Substitutions in a nanobody directed against a Salipaludibacillus glutaredoxin

A phenylalanine on one helix of the target, a glutaredoxin from Salipaludibacillus, presented a broad aromatic surface between two lysines. The site ran from this helix across a methionine-bearing loop to a Cys-Pro-Tyr-Cys motif. The binder was a 119-residue nanobody. All structures were modelled and all binding outcomes were predicted from those models, with nothing measured.

Target sequence: MESKLIVYTSNGCPYCKQVGEFLEDNHAEFEERNISENKDFFREWKAANAMGTPLTCFGEMQVLGCNEKKLREMIKVSKKKQA

Starting nanobody sequence: QVKLEESGGGLVQAGRSLRLSCAASEHLSDFMSMGWFRQAPGKERESVAVIYTEFGETSYADSVKGRFTISRDNAKKTLYLQMNSLKPEDTAVYYCAAHGAYGPGGPSWGQGTQVTVSS

Here is the predicted structure of the unmutated complex.
Amino acid sequence: MESKLIVYTSNGCPYCKQVGEFLEDNHAEFEERNISENKDFFREWKAANAMGTPLTCFGEMQVLGCNEKKLREMIKVSKKKQA
Amino acid sequence: QVKLEESGGGLVQAGRSLRLSCAASEHLSDFMSMGWFRQAPGKERESVAVIYTEFGETSYADSVKGRFTISRDNAKKTLYLQMNSLKPEDTAVYYCAAHGAYGPGGPSWGQGTQVTVSS
């Protein structure tokens, strides 16, 4: 079973674009879930005890904001499970 | 930097009510979420109530459901916590928290206001 990288985003979120670009630059596939435009995605985000965006998730791993060190660690884990 | 200032704490008898206020330096719509947290002596800080800007959603700790109500007044830039039927176990320092829609990291915190409930 393969887990997927998910980025929870919101309208007007400048760091959301920055995280998406970082993931693309590191050749990581991800799904964007905009919580401002989809109540189901909002409820997923709320259930993760999140208070802000962007929130990047892989399995139980979570990274809030544009923390490049933690994002690289998550990408490394995600590629091992996808291989 | 967001500034949050709590007020309304004090000493009250069990069964009575208090209303806490949290004045914010920014428009409340700029936050994705705001909340009240509390910390009793010797315990970890715990979530009490959270209000979300999106969809008007709220959440409450089980221990306060039906007794506490979170609300806000956007015109006054103020978050409220109405605390009814207070119990001695509600004694704690209460903190206001807010998280911006765009920023990395955790919520901004106020300085706290003491609530003491006597039997």

Residues were numbered sequentially along each chain, without an antibody numbering scheme. Each step altered the best design so far and was compared with it.

The first step changed binder Glu57 to Ile in CDR2. The glutamate formed salt bridges with target Lys39, Arg43 and Lys46 and lay against Phe42. For binding to the target, the substitution was predicted to be detrimental, and it was dropped. The variant could not be placed reliably. Isoleucine probably left this basic face of the helix without a countercharge.

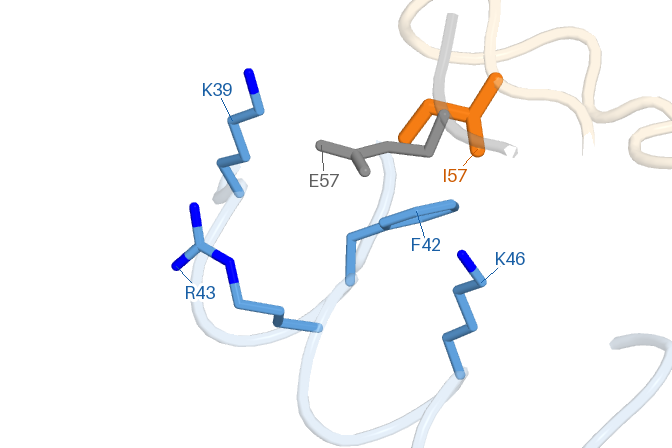
Glu57 to Ile beside target Lys39, Phe42, Arg43 and Lys46, with the old side chain gray, the new one orange and target residues blue. Dashes in these pictures mark polar contacts in a single prediction; the discussion ignores those that don't recur across predictions.

The second step combined Glu54 to Asn with Ser59 to Pro, both in CDR2. Glu54 hydrogen-bonded to target Ser36 and contacted Phe42, while Ser59 grazed Lys46. The pair was evaluated for its effect on binding, and the computed call was unfavorable. No dependable pose emerged, and both were discarded. Asparagine may have covered the patch poorly, or proline may have strained the backbone next to binder Thr58, which hydrogen-bonded to target Lys46.

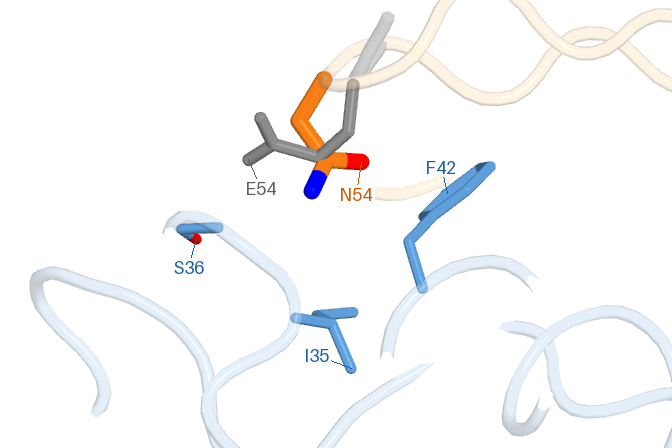
Glu54 to Asn, laid onto the earlier design's pose, near target Ile35, Ser36 and Phe42.

The third step paired Glu54 to Leu with Gly103 to Arg in CDR3. Glu54 still met target Ser36 and Phe42, and Gly103 lay at the margin of Tyr15 and Thr53. These substitutions were predicted to leave binding about as it was and were not retained. Leu54 gave up the hydrogen bond but rested against target Ile35, Ser36 and Phe42, while Arg103 only brushed Tyr15. Binder Ser33 and Ala97 gained packing against target Met51. Added nonpolar contact may have offset the lost bond.

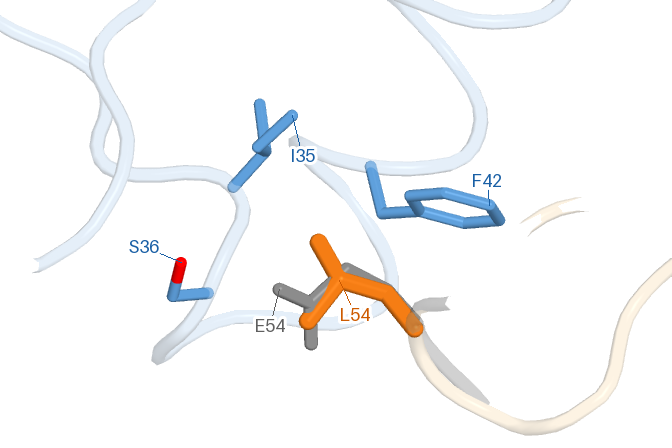
Glu54 to Leu with target Ile35, Ser36 and Phe42.

The fourth step changed Phe55 to His, replacing a CDR2 ring that leaned on target Lys39 and Phe42. Following this substitution, the target was expected to be bound less well than by the best design so far, so phenylalanine stayed. The variant's position was uncertain. A smaller, more polar ring was probably a poorer partner for the target's aromatic ring and the hydrocarbon stem of its lysine.

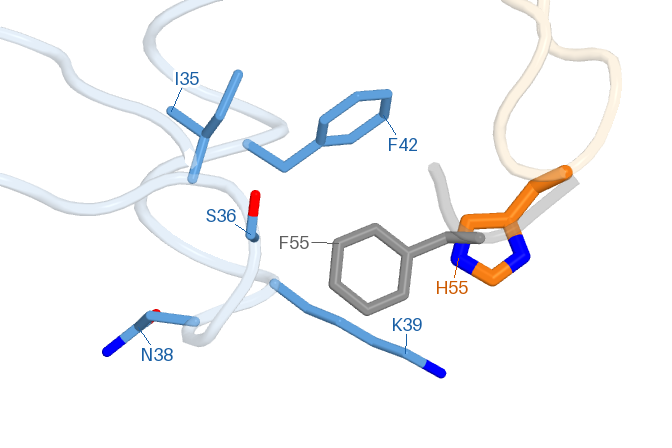
Phe55 to His near target Lys39 and Phe42.

The fifth step introduced Tyr52 to His in CDR2 and Gly100 to Arg in CDR3. Tyr52 spanned target Phe42, Trp45 and Lys46, whereas Gly100 just reached target Gly52. Predicted target engagement was reduced, and neither was kept. The model settled on no clear arrangement. Histidine may have been too small for the aromatic patch, although arginine could also have crowded the loop.

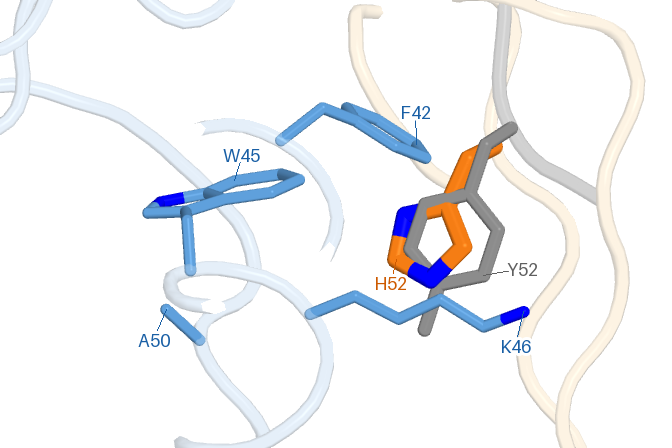
Tyr52 to His beside target Phe42, Trp45 and Lys46.

The sixth step joined Glu54 to Leu with Ala101 to Ile in CDR3. Glu54 held its contacts with target Ser36 and Phe42, and Ala101 made a backbone hydrogen bond to target Thr53. For binding, the pair was predicted to be beneficial, and both were carried forward. Leu54 again covered target Ile35, Ser36 and Phe42, and binder Ser33 and Ala97 again gained packing against Met51. Ile101 lost the backbone bond and skimmed target Asn11, Gly12, Cys13 and Pro14, while binder Met32 lost contact with target Ser10, Ile35 and Thr53. The contrast with the third step suggested a role for isoleucine, but neither substitution was isolated, and the contacts gave no clear explanation.

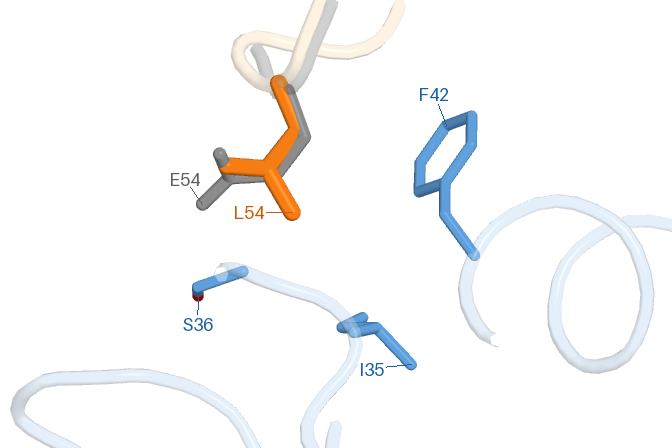
Glu54 to Leu among target Ile35, Ser36 and Phe42.

The seventh step made Phe55 to Leu and Pro104 to Val. Phe55 contacted target Lys39 and Phe42, and Pro104 in CDR3 sat against Tyr15. The computed call on binding was strongly unfavorable, and the pair was dropped. No trustworthy pose was obtained. As histidine had also fared poorly at position 55, a large nonpolar ring may have been needed there, though losing the rigid proline could have contributed.

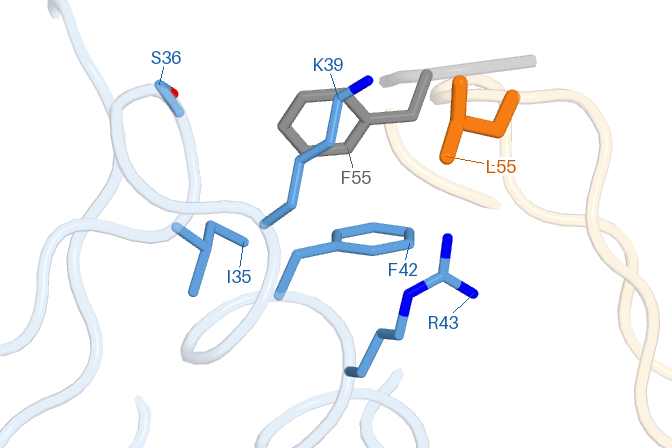
Phe55 to Leu near target Lys39 and Phe42.

The eighth step changed Tyr52 to Leu and Ser59 to Leu. The tyrosine covered target Phe42, Trp45 and Lys46, and the serine lay at the edge of Lys46. These substitutions were predicted to weaken binding greatly and were set aside. The complex was poorly defined. Loss of the ring facing two target aromatics was the likelier cause, but Leu59 was not tested separately.

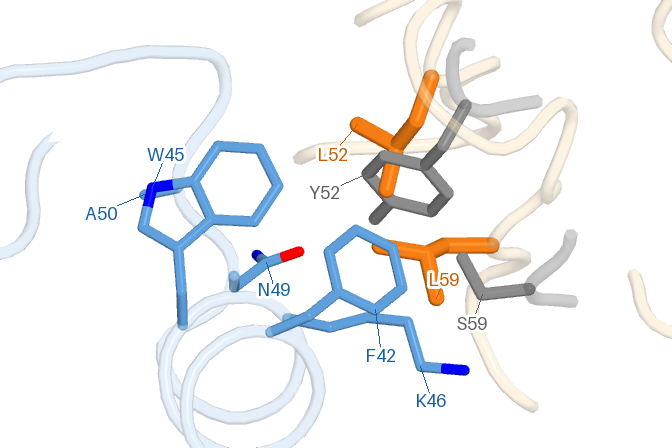
Tyr52 to Leu and Ser59 to Leu with target Phe42, Trp45 and Lys46.

The ninth step introduced Phe55 to Arg and Pro104 to Lys. The phenylalanine rested on target Lys39 and Phe42, and the proline on Tyr15. Following these substitutions, the target was expected to be bound far less well, and neither was adopted. The binder could not be positioned with confidence. Two nonpolar rings had been removed, and Arg55 may also have been repelled by target Lys39.

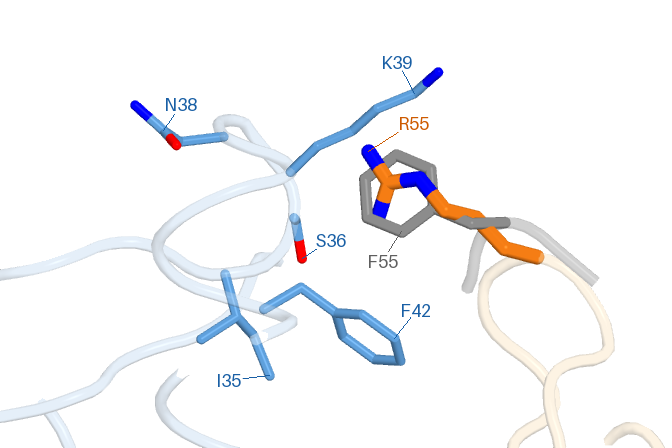
Phe55 to Arg near target Lys39 and Phe42.

The tenth step combined Gly103 to Pro and Pro107 to Arg in CDR3. Gly103 lightly touched target Tyr15, and Pro107 lay against Met51. Predicted engagement was sharply reduced, and both were rejected. The resulting pose was unreliable. Adding one proline and removing another may have reshaped the loop, and arginine may have suited the nonpolar methionine poorly.

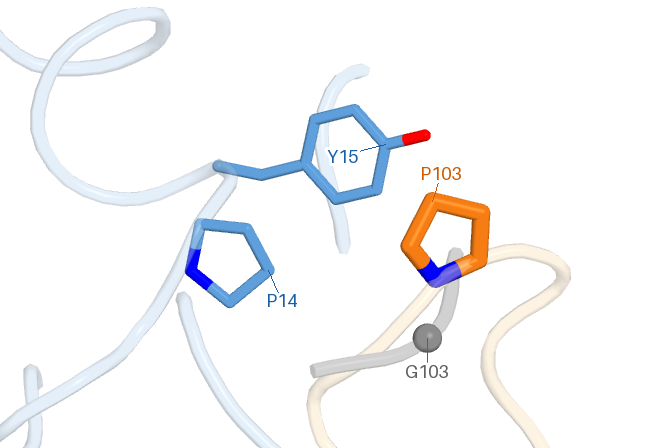
Gly103 to Pro beside target Pro14 and Tyr15.

The eleventh step made Ser33 to Pro in CDR1 and His99 to Leu in CDR3. Ser33 contacted target Met51 and hydrogen-bonded to its backbone, while His99 lay over Met51 and Gly52. For binding, the pair was predicted to be highly detrimental and was discarded. New contacts could not be assigned. Proline cannot donate a hydrogen bond, and leucine lacks histidine's flat ring, so either could have loosened the hold on this loop.

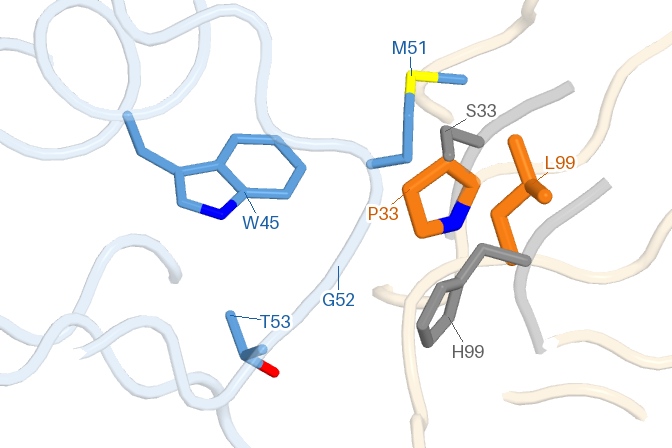
Ser33 to Pro and His99 to Leu around target Trp45, Met51, Gly52 and Thr53.

The twelfth step changed binder Met34 to Ile in CDR1 and binder Thr53 to Ile in CDR2. Met34 scarcely reached target Met51, and the threonine had no steady target contact. The computed call on binding was unfavorable, so both original residues stayed. No well-defined pose resulted. The contacts did not explain the loss, which may have arisen within the nanobody's own loops.

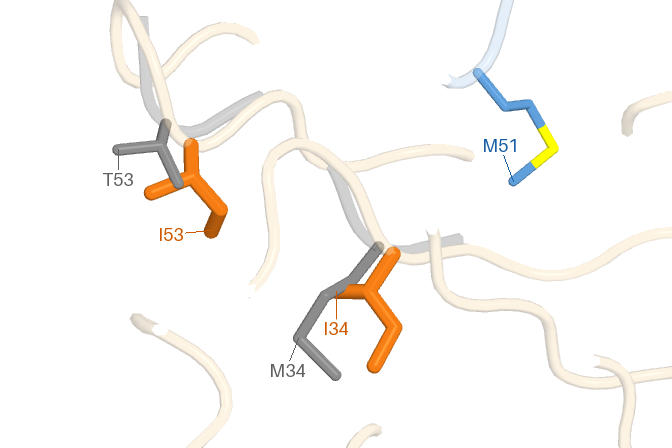
Binder Met34 to Ile and Thr53 to Ile, shown with target Met51.

The thirteenth step paired Ile101 to Met with Gly103 to His. Ile101 skimmed the target from Asn11 to Pro14, and Gly103 grazed Tyr15. These substitutions were predicted to leave binding essentially unchanged and were not carried forward. Met101 just reached target Gly12, and His103 brushed Tyr15. Binder Met32 regained contact with target Thr53, and Glu57 its salt bridge with target Arg43. Both altered positions remained peripheral, which may explain their tolerance.

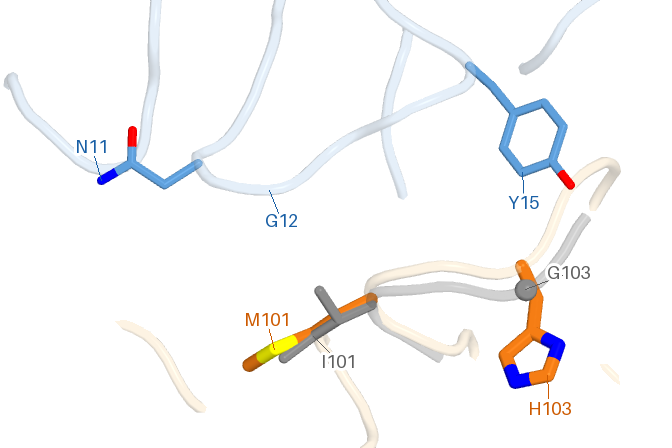
Ile101 to Met and Gly103 to His near target Asn11, Gly12 and Tyr15.

The fourteenth step introduced Ser33 to Leu and Tyr102 to Asn. Ser33 hydrogen-bonded to the backbone of target Met51, and Tyr102 in CDR3 now rested on Gly12. Following these substitutions, the target was expected to be bound less well, and they were dropped. The docking was uncertain. Leucine, like proline earlier, removed the serine hydroxyl, a plausible cause, although a cost from Asn102 could not be excluded.

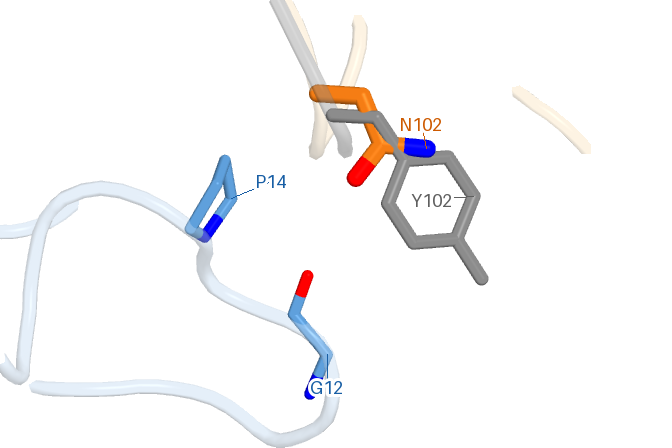
Tyr102 to Asn beside target Gly12 and Pro14.

The fifteenth step combined Tyr52 to Met with Gly103 to Asn. Tyr52 lay across target Phe42, Trp45 and Lys46, and Gly103 was in marginal contact with Tyr15. Predicted engagement was greatly reduced, and neither was retained. The model gave no credible placement. Position 103 had accepted arginine and histidine in neutral variants, whereas every variant lacking Tyr52 had declined, so loss of the large ring was the more probable cause.

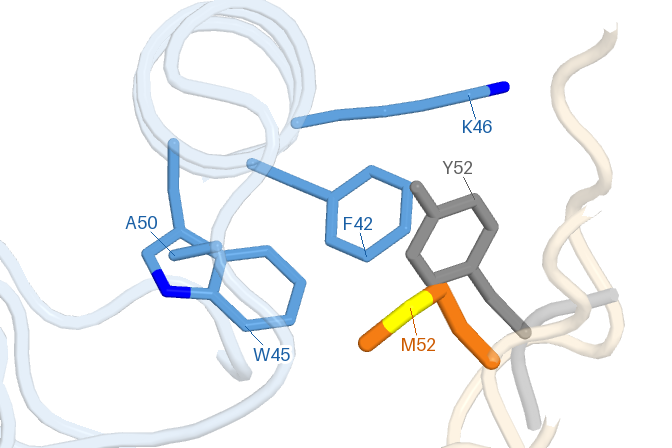
Tyr52 to Met near target Phe42, Trp45 and Lys46.

The sixteenth step changed Met32 to Leu in CDR1 and Pro107 to Leu. Met32 contacted target Trp45 and Gly52, and Pro107 contacted Met51. For binding, the pair was predicted to be neutral and was not kept. Leu32 preserved both contacts and added target Thr53, and Leu107 still met Met51, though binder Ala97 no longer did. These nonpolar exchanges apparently filled much the same space.

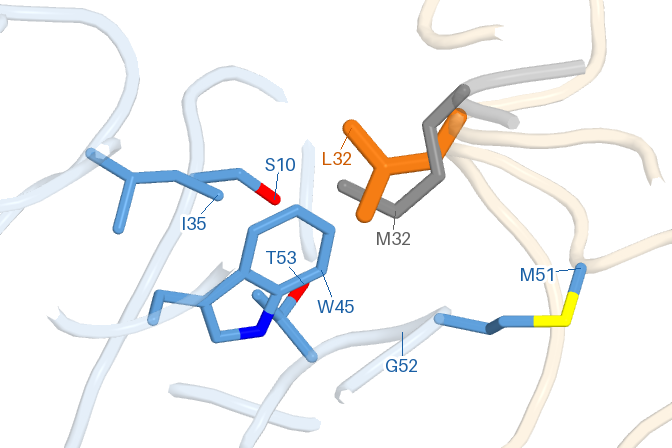
Met32 to Leu with target Trp45, Gly52 and Thr53.

The seventeenth step changed only Tyr102 to Arg, replacing the ring that rested on target Gly12. The computed call on binding was strongly favorable, and the variant became the best design so far. Arg102 made only light contact with target Gly12, Pro14 and Tyr15, and binder Pro107 lost its contact with Met51. The gain belonged to this substitution, but the contacts did not account for it.

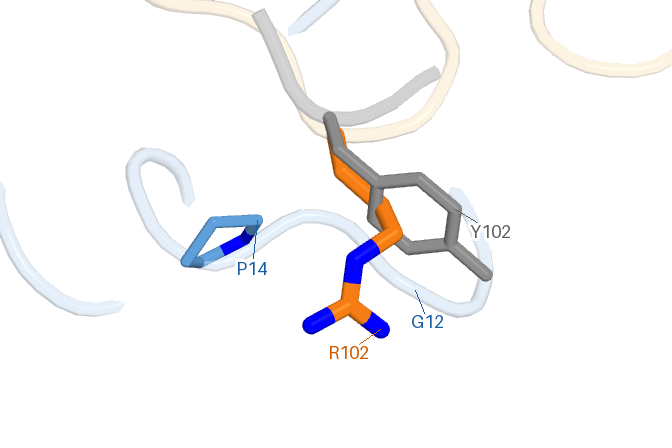
Tyr102 to Arg beside target Gly12 and Pro14.

The eighteenth step paired Met32 to Leu with Gly105 to Asp in CDR3. Met32 lay against target Trp45 and Gly52, while Gly105 grazed Tyr15, Leu64 and Gly65. These substitutions were predicted to strengthen binding, and both were kept. Leu32 again extended to target Thr53. Asp105 nestled against target Tyr15, Gly65 and Cys66 and hydrogen-bonded to the Cys66 backbone. A carboxylate is well suited to an exposed backbone amide, and Leu32 had earlier appeared in a neutral pair, so aspartate was the likelier contributor, though it was not tested alone.

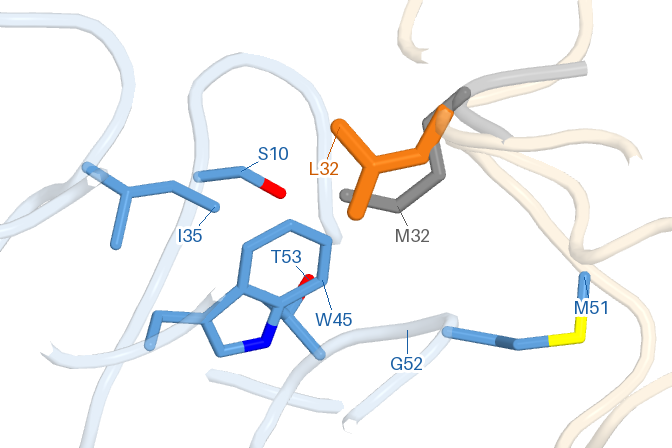
Met32 to Leu among target Trp45, Gly52 and Thr53.

This variant was the best overall, carrying Met32 to Leu, Glu54 to Leu, Ala101 to Ile, Tyr102 to Arg and Gly105 to Asp. Its interface was modelled with confidence, and its predicted binding was far better than that of the starting design.

Final nanobody sequence: QVKLEESGGGLVQAGRSLRLSCAASEHLSDFLSMGWFRQAPGKERESVAVIYTLFGETSYADSVKGRFTISRDNAKKTLYLQMNSLKPEDTAVYYCAAHGIRGPDGPSWGQGTQVTVSS

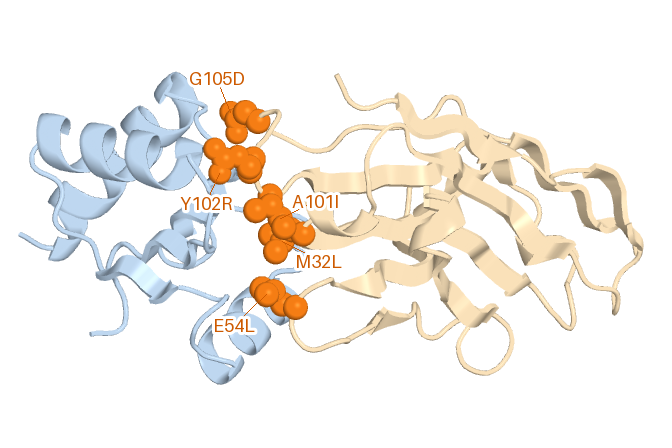
The whole final complex, with the target pale blue, the binder pale orange and side chains that differ from the start as orange spheres.

At the target helix bearing Phe42 and Trp45, the predictions favored large aromatic rings at binder positions 52 and 55, and an acidic residue at 57 to pair with target Lys39 and Lys46. Leucine at 54 fitted the neighboring patch around target Ile35. At the target's Met51 loop, they favored a small hydrogen-bonding serine at binder position 33, supported by binder Phe37, Ala97 and His99, with leucine or methionine at 32. In CDR3, they favored arginine at 102, for reasons that remained unclear, and, less certainly, aspartate at 105 against the target Cys66 backbone and isoleucine or methionine at 101.

The predictions argued most directly against removing the charge at binder position 57 or putting a smaller polar ring at 55. Paired substitutions also argued against replacing Tyr52, Ser33 or Pro104, and against introducing proline at 33, 59 or 103, although their individual costs were not separated.